# A nanobody against a DUF2794 domain

A phenylalanine on a helix of the target sits between two aromatic side chains from the nanobody's CDR3. The target is a DUF2794 domain-containing protein from Kiloniellaceae. All structures here are predictions, and every effect on binding is computed from them, not measured.

Target: MSNLIDLSKKFPETKRTFSGQSKRNPKQIFFTQEEFRKILATYSDHVAKGEWKDYAIDCNSDKACFSIFRHSYENPIFQISKRKNSKYWEYALNTQHRTIKRSRELSTILNLLKDPLKLV

Starting nanobody: QVQLQESGGGLVQAGGSLRLSCAASGRTSSIFLMGWFRKAPGKEREFVAAINWDSGSTYYADSVKGRFAFSRDNAKNTVYLQMNSLKPEDTAVYYCVALAWQTNYYSFFDIYKYWGQGTQVTVSS

Co-folded model of the target and the binder:
């Protein structure tokens, strides 16, 4: 049985080797502090249960993504993305194979993750 | 950027109780999860309990459910682990842990884990 902290020890303890070219760019899309706080509030319950064991954050000019891993050596089981759609931000919840939901509201995406077994 | 200080450890007889405290200081507004781990001689470090900082929801290892209670005092950035019905197998160094988000060196948000220095709990038969 996996426990929260045994599995999260890879999680933030791993130091990234980082190129000096990877500075935050105004054209990149990022989660805001408030968005990230909300994502982490949901994420932390599943980390505490031992269900989710790693994460990745990726930002580029097309979208920002928060990827969720059941095991650190596997493909992500879920991905939360944020992208610009015309005049508004659009959030999506994806699996490896499909988009489960799109919404203008991050809360709609996060509410689906409260019961992740229903999404598989 | 987050410092954790445990207290409340000590020697107690089997069946007794102790309350551990963990005071958080520094950039505590970014904490989103706190927990307790323990390390006994000859054993791997073991999860004990966690609290979701936003909701206050608590989670426990099966070995301590019903005996340990995790709580927080929001006003003091302090969490408590009430340990009741203690057994000799609960003997360990107990570590407080916090997960917090912060901007990394390159101005991206990231998640950081902070550990306290530990407090010894010894349960005599």

Numbering runs sequentially along each chain, not by an antibody scheme. Residues belong to the binder unless marked as the target's. Each trial is compared with the template, the best design so far.

## The helical face and its neighboring loop

Trial 1, F32T+F109W, is predicted to bind much more weakly. In the template, F32 in CDR1 rests on target L40 and S44, and F109 in CDR3 on target T32, Q33 and that central phenylalanine, F36. The variant has no reliable pose. Threonine may cover too little surface, or tryptophan may need too much room.

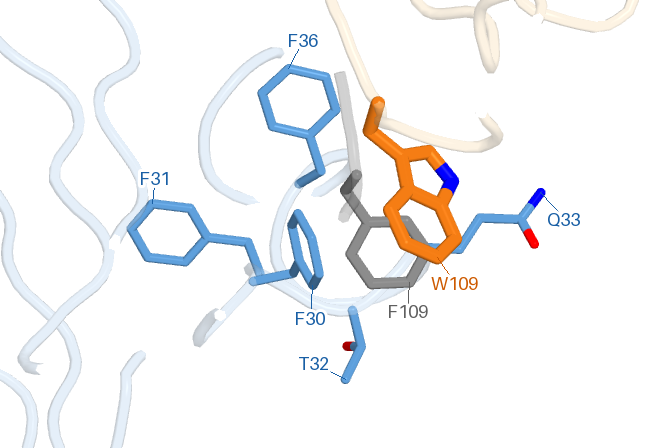
F109W near target F30, T32, Q33 and F36, with the old side chain gray, the new one orange and target residues blue. The close-ups each come from a single predicted structure, whose polar contacts are dashed; only those that persist from model to model count as bonds in the text.

Trial 2, Y59K+S107Y, makes predicted binding much weaker. Y59 in CDR2 hydrogen-bonds to target D45 and lies against target A48 and K49, while S107 in CDR3 touches target R24. The variant cannot be placed with confidence. Lysine could pair with aspartate, but it lacks the ring and may repel target K49.

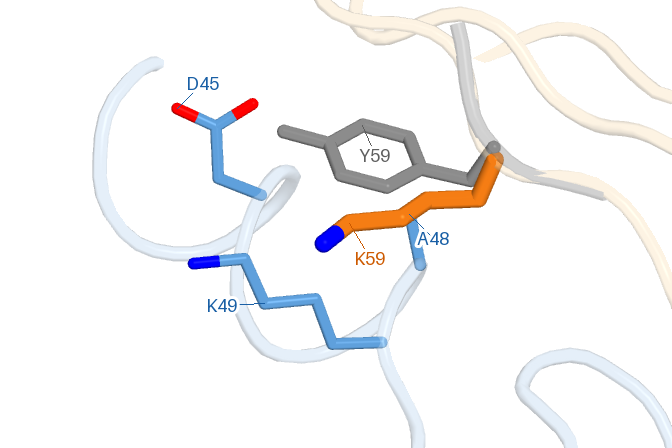
Y59K near target D45, A48 and K49, with the variant laid onto the earlier pose.

In trial 3, N52K+D110I is predicted to be strongly deleterious. N52 in CDR2 hydrogen-bonds to target S44, D45 and the A41 backbone, and D110 in CDR3 to target Y55. No dependable pose emerges. Lysine probably fits poorly where a short amide sits, and isoleucine's side chain cannot hydrogen-bond.

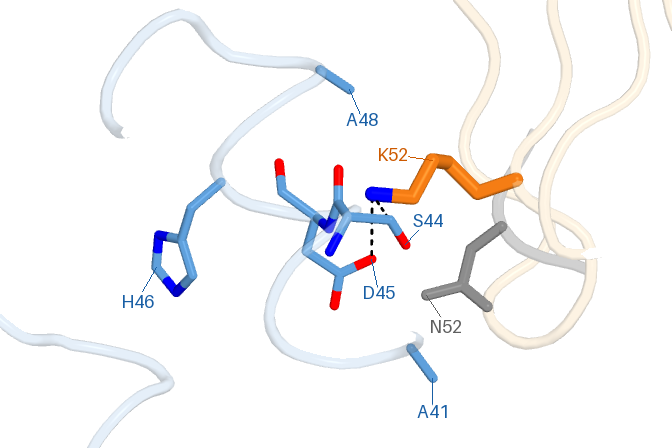
N52K near target A41, S44 and D45.

With S107D+Y112L in trial 4, predicted binding is stronger, and this becomes the template. D107 only grazes target R24 and F30, and neither residue at CDR3 position 112 makes steady contact. F32 gains a backbone hydrogen bond to target S44, while N52 loses its bond to that serine, D110 loses its bond to target Y55, and I111 leaves target F11. An acid near arginine may help, but the contacts do not clearly explain the gain.

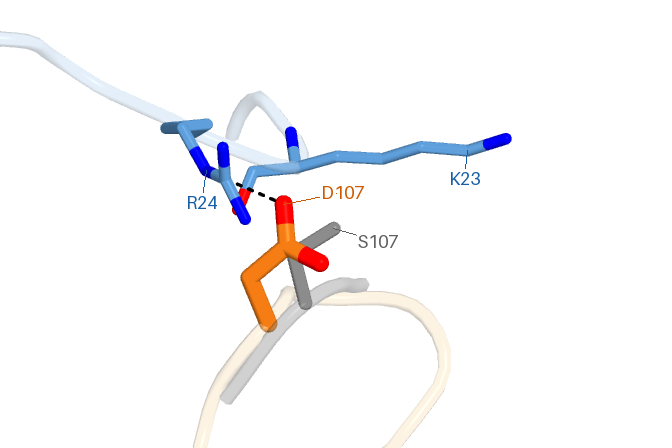
S107D near target K23 and R24.

## CDR3 and CDR2 along the site

Trial 5, W101Y+Y105D in CDR3, is predicted to bind worse. Like tryptophan, Y101 lies against target Q33, F36 and L40, and it adds a hydrogen bond to the glutamine. Position 105 just brushes target K23 either way. The smaller ring may bury less surface, though the contacts leave the cause open.

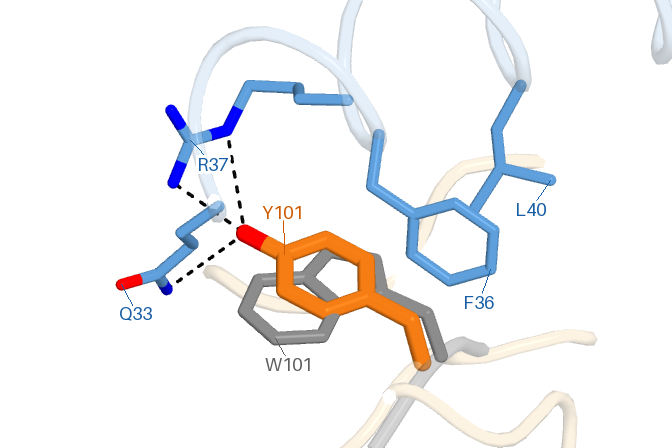
W101Y near target Q33, F36, R37 and L40.

For trial 6, Y59S+Y106F, predicted binding is far weaker. Y106 in CDR3 normally lies along target S22 and K23, but the variant's pose is uncertain. Phenylalanine drops only a hydroxyl. Serine at 59 is the larger change, and is probably too short to both reach target D45 and cover target A48.

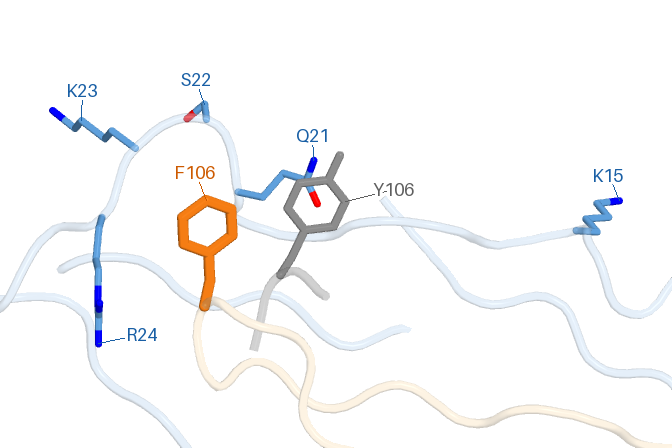
Y106F near target Q21, S22 and K23.

Trial 7 pairs N52G+L99E and is predicted to bind far worse, with no trustworthy pose. Glycine removes the amide that bonds to target D45 and the A41 backbone. L99 in CDR3 lightly touches target V47, a nonpolar neighbor that offers glutamate no compensation for its charge. Either swap could be responsible.

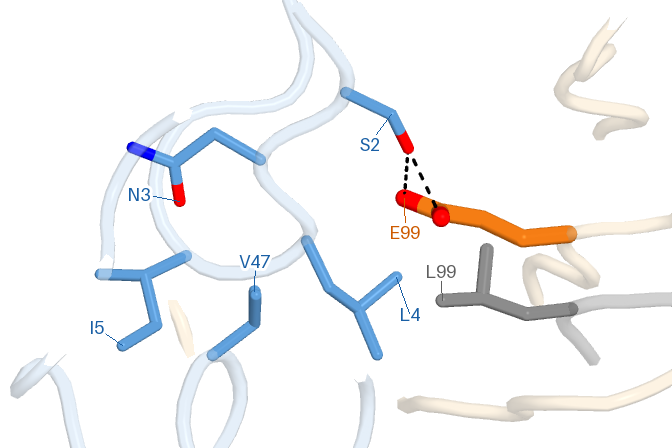
L99E near target L4, I5 and V47.

Y106K+F109I, trial 8, is predicted to be highly deleterious. K106 loses the tyrosine's hold on target S22 and K23, perhaps through charge repulsion. F109 spans target F31, T32, Q33 and F36, whereas I109 reaches only the last of these. Both aromatic positions give up packing.

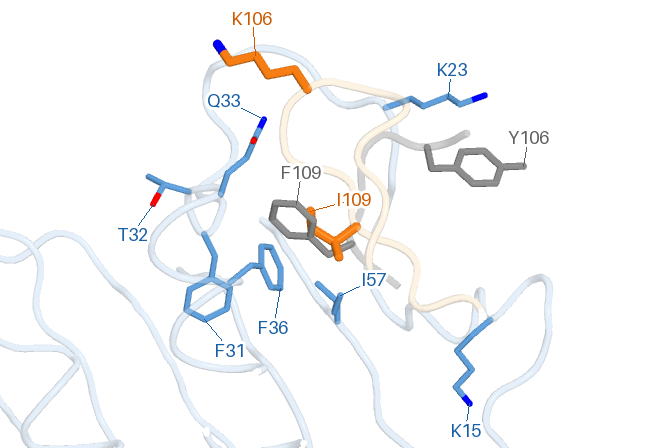
F109I and Y106K near target K23, F31, T32, Q33 and F36.

Predicted binding is weaker in trial 9, N104S+D107Y. In CDR3, N104 has no steady partner and S104 skims target R16. Y107 settles on target F30, and framework F47 picks up target N3. These added contacts do not explain the decline, but removing the acid near target R24 might.

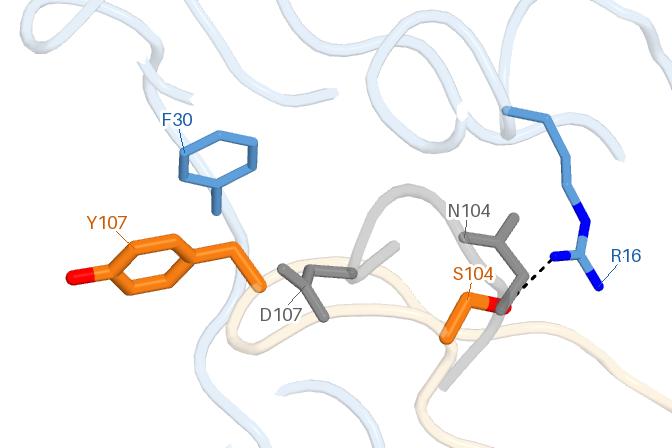
D107Y and N104S near target R16 and F30, with the old binder laid onto the new pose.

## The phenylalanines of CDR1 and CDR3

Trial 10, F32Q+F108M, is predicted to bind much worse and yields no reliable pose. F32 covers target L40 and S44, and F108 in CDR3 contacts target Q21, F30 and C59. Polar glutamine is plausibly a poor partner for leucine, although methionine's share of the loss is unknown.

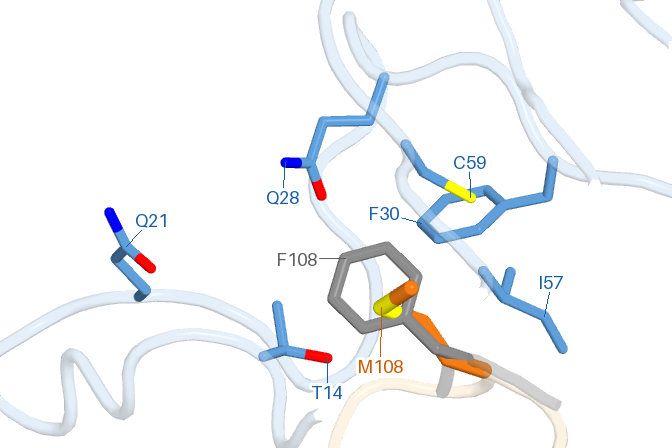
F108M near target Q21, F30 and C59.

In trial 11, F32L+F109E leaves predicted binding far weaker, and the pose is again unresolved. Leucine keeps position 32 nonpolar but offers less surface to target L40. Glutamate puts a charge where a ring meets target F31 and F36, which is likely the costlier change.

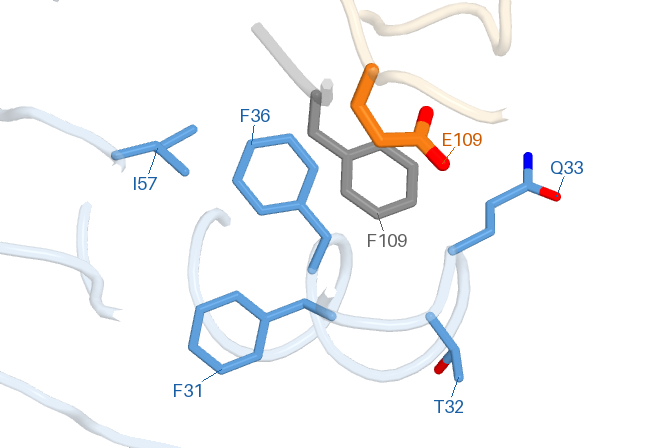
F109E near target F31, T32, Q33 and F36.

N52I+F109M in trial 12 is predicted to bind far more weakly, without a credible pose. Isoleucine cannot reproduce the amide's bonds to target A41 and D45. Methionine is nonpolar, but its flexible chain may be a poor substitute for a flat ring against target F36.

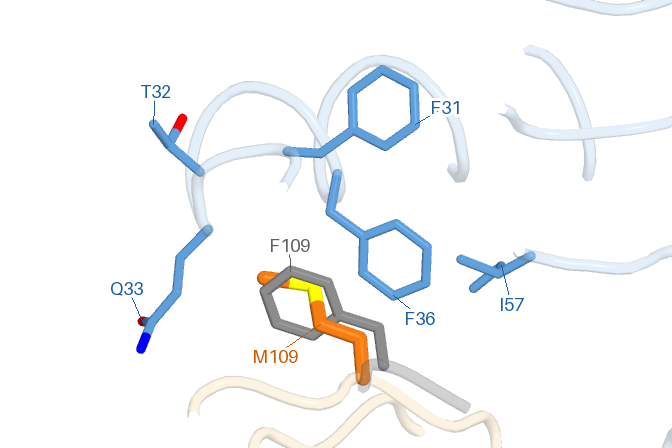
F109M near target F31, Q33 and F36.

## The helix edge and the CDR3 loop contacts

Trial 13, Y59K+L99K, is predicted to be strongly deleterious. One lysine replaces the ring lying over target D45, A48 and K49, and the other brings charge beside target V47. The pose is too uncertain to read new contacts. As in trial 2, an opposite charge near target D45 does not rescue the variant.

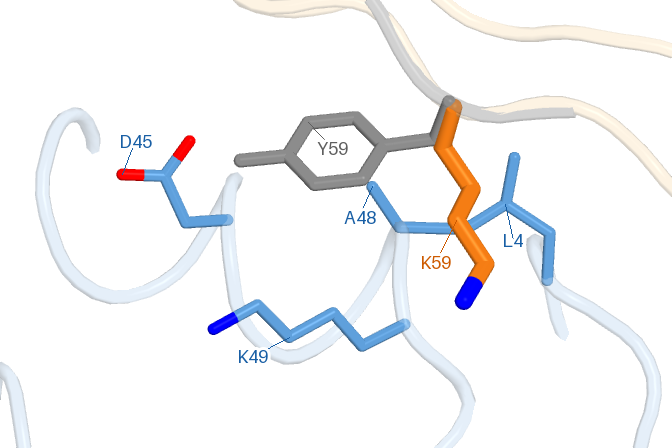
Y59K near target D45, A48 and K49, with the variant laid onto the earlier pose.

With D107Y+F109L, trial 14 is predicted to bind more weakly. Y107 trades the aspartate's light touch on target R24 and F30 for no steady contact. L109 keeps target F36 and reaches target I57, but lets go of target F31, T32 and Q33. I111 also slips off target L40. Leucine seems only a partial stand-in for the ring.

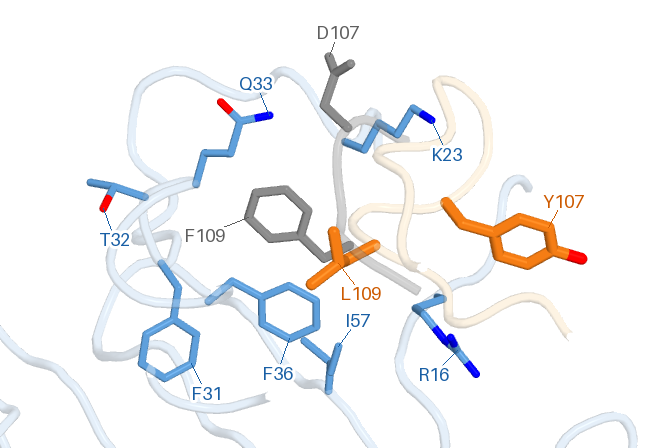
F109L and D107Y near target K23, F31, Q33, F36 and I57.

Trial 15, F108R+D110E, is predicted to bind more tightly and becomes the template. R108 gives up packing on target Q21 and C59 but keeps target F30, adding hydrogen bonds to target Q28 and the S22 backbone. E110 grazes target R16, F18 and Y55, where D110 grazed target F36 and Y55. N104 now bonds to target Q21, and the D107 backbone to target R24. Arginine's mix of flat surface and donors probably suits this loop, though glutamate may contribute.

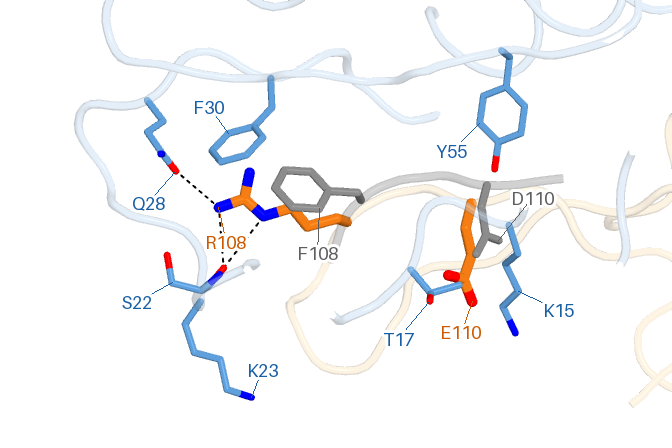
F108R and D110E near target S22, Q28, F30 and Y55.

Trial 16, V97Y+D107N, is predicted to bind worse. Position 97, at the base of CDR3, makes no steady contact either way. In this template D107 has a salt bridge and a backbone hydrogen bond with target R24, and N107 keeps neither. The pose shifts, and F109 leaves target F31. Charge probably matters, although tyrosine could also disturb the loop.

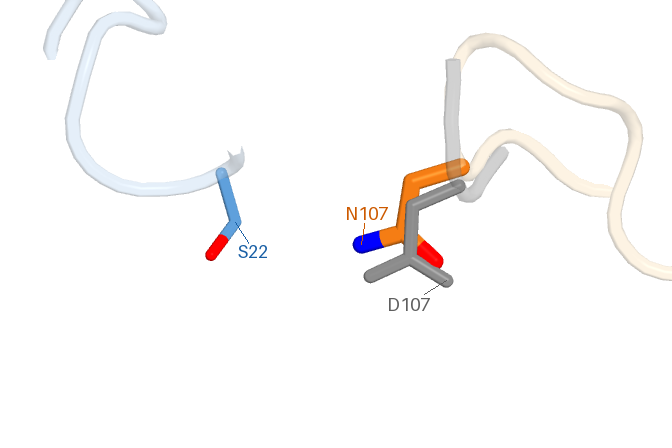
D107N near target S22, with the old binder laid onto the new pose.

## What the target asks of a binder

The best design comes from trial 15 and carries S107D+F108R+D110E+Y112L. Its modelled interface is confident, and it is predicted to bind much more tightly than the starting nanobody.

Final nanobody: QVQLQESGGGLVQAGGSLRLSCAASGRTSSIFLMGWFRKAPGKEREFVAAINWDSGSTYYADSVKGRFAFSRDNAKNTVYLQMNSLKPEDTAVYYCVALAWQTNYYDRFEILKYWGQGTQVTVSS

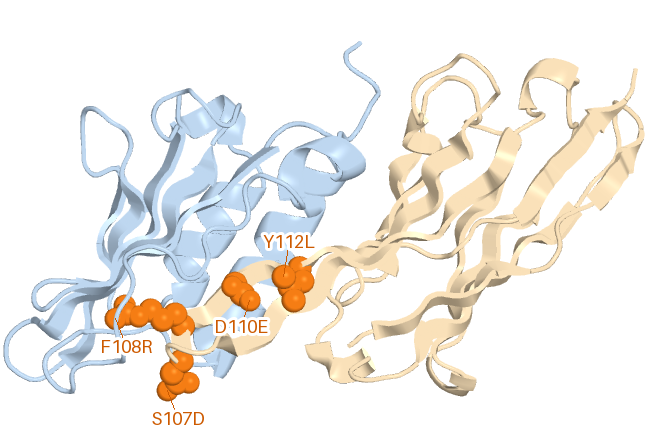
The whole final complex, with the target pale blue, the binder pale orange and side chains that differ from the start as orange spheres.

Every trial pairs swaps, so preferences at single positions are inferences. On the helical face, the predictions favor aromatic packing: F109 and W101 around target F36, and F32 on target L40, which I111 also covers. Near target D45 they favor the compact amide of N52 and the hydroxyl-bearing ring of Y59.

Along the target loop, they favor an acid at 107 facing target R24, and arginine at 108 lying on target F30 while bonding to target S22 and Q28. Y106 packs alongside them. E110 and L112 are carried forward without a clear role of their own.

The predictions argue against replacing F32, N52, Y59 or F109, putting charge at 99, or removing the acid at 107. An added hydrogen bond or packing contact does not by itself ensure better predicted binding.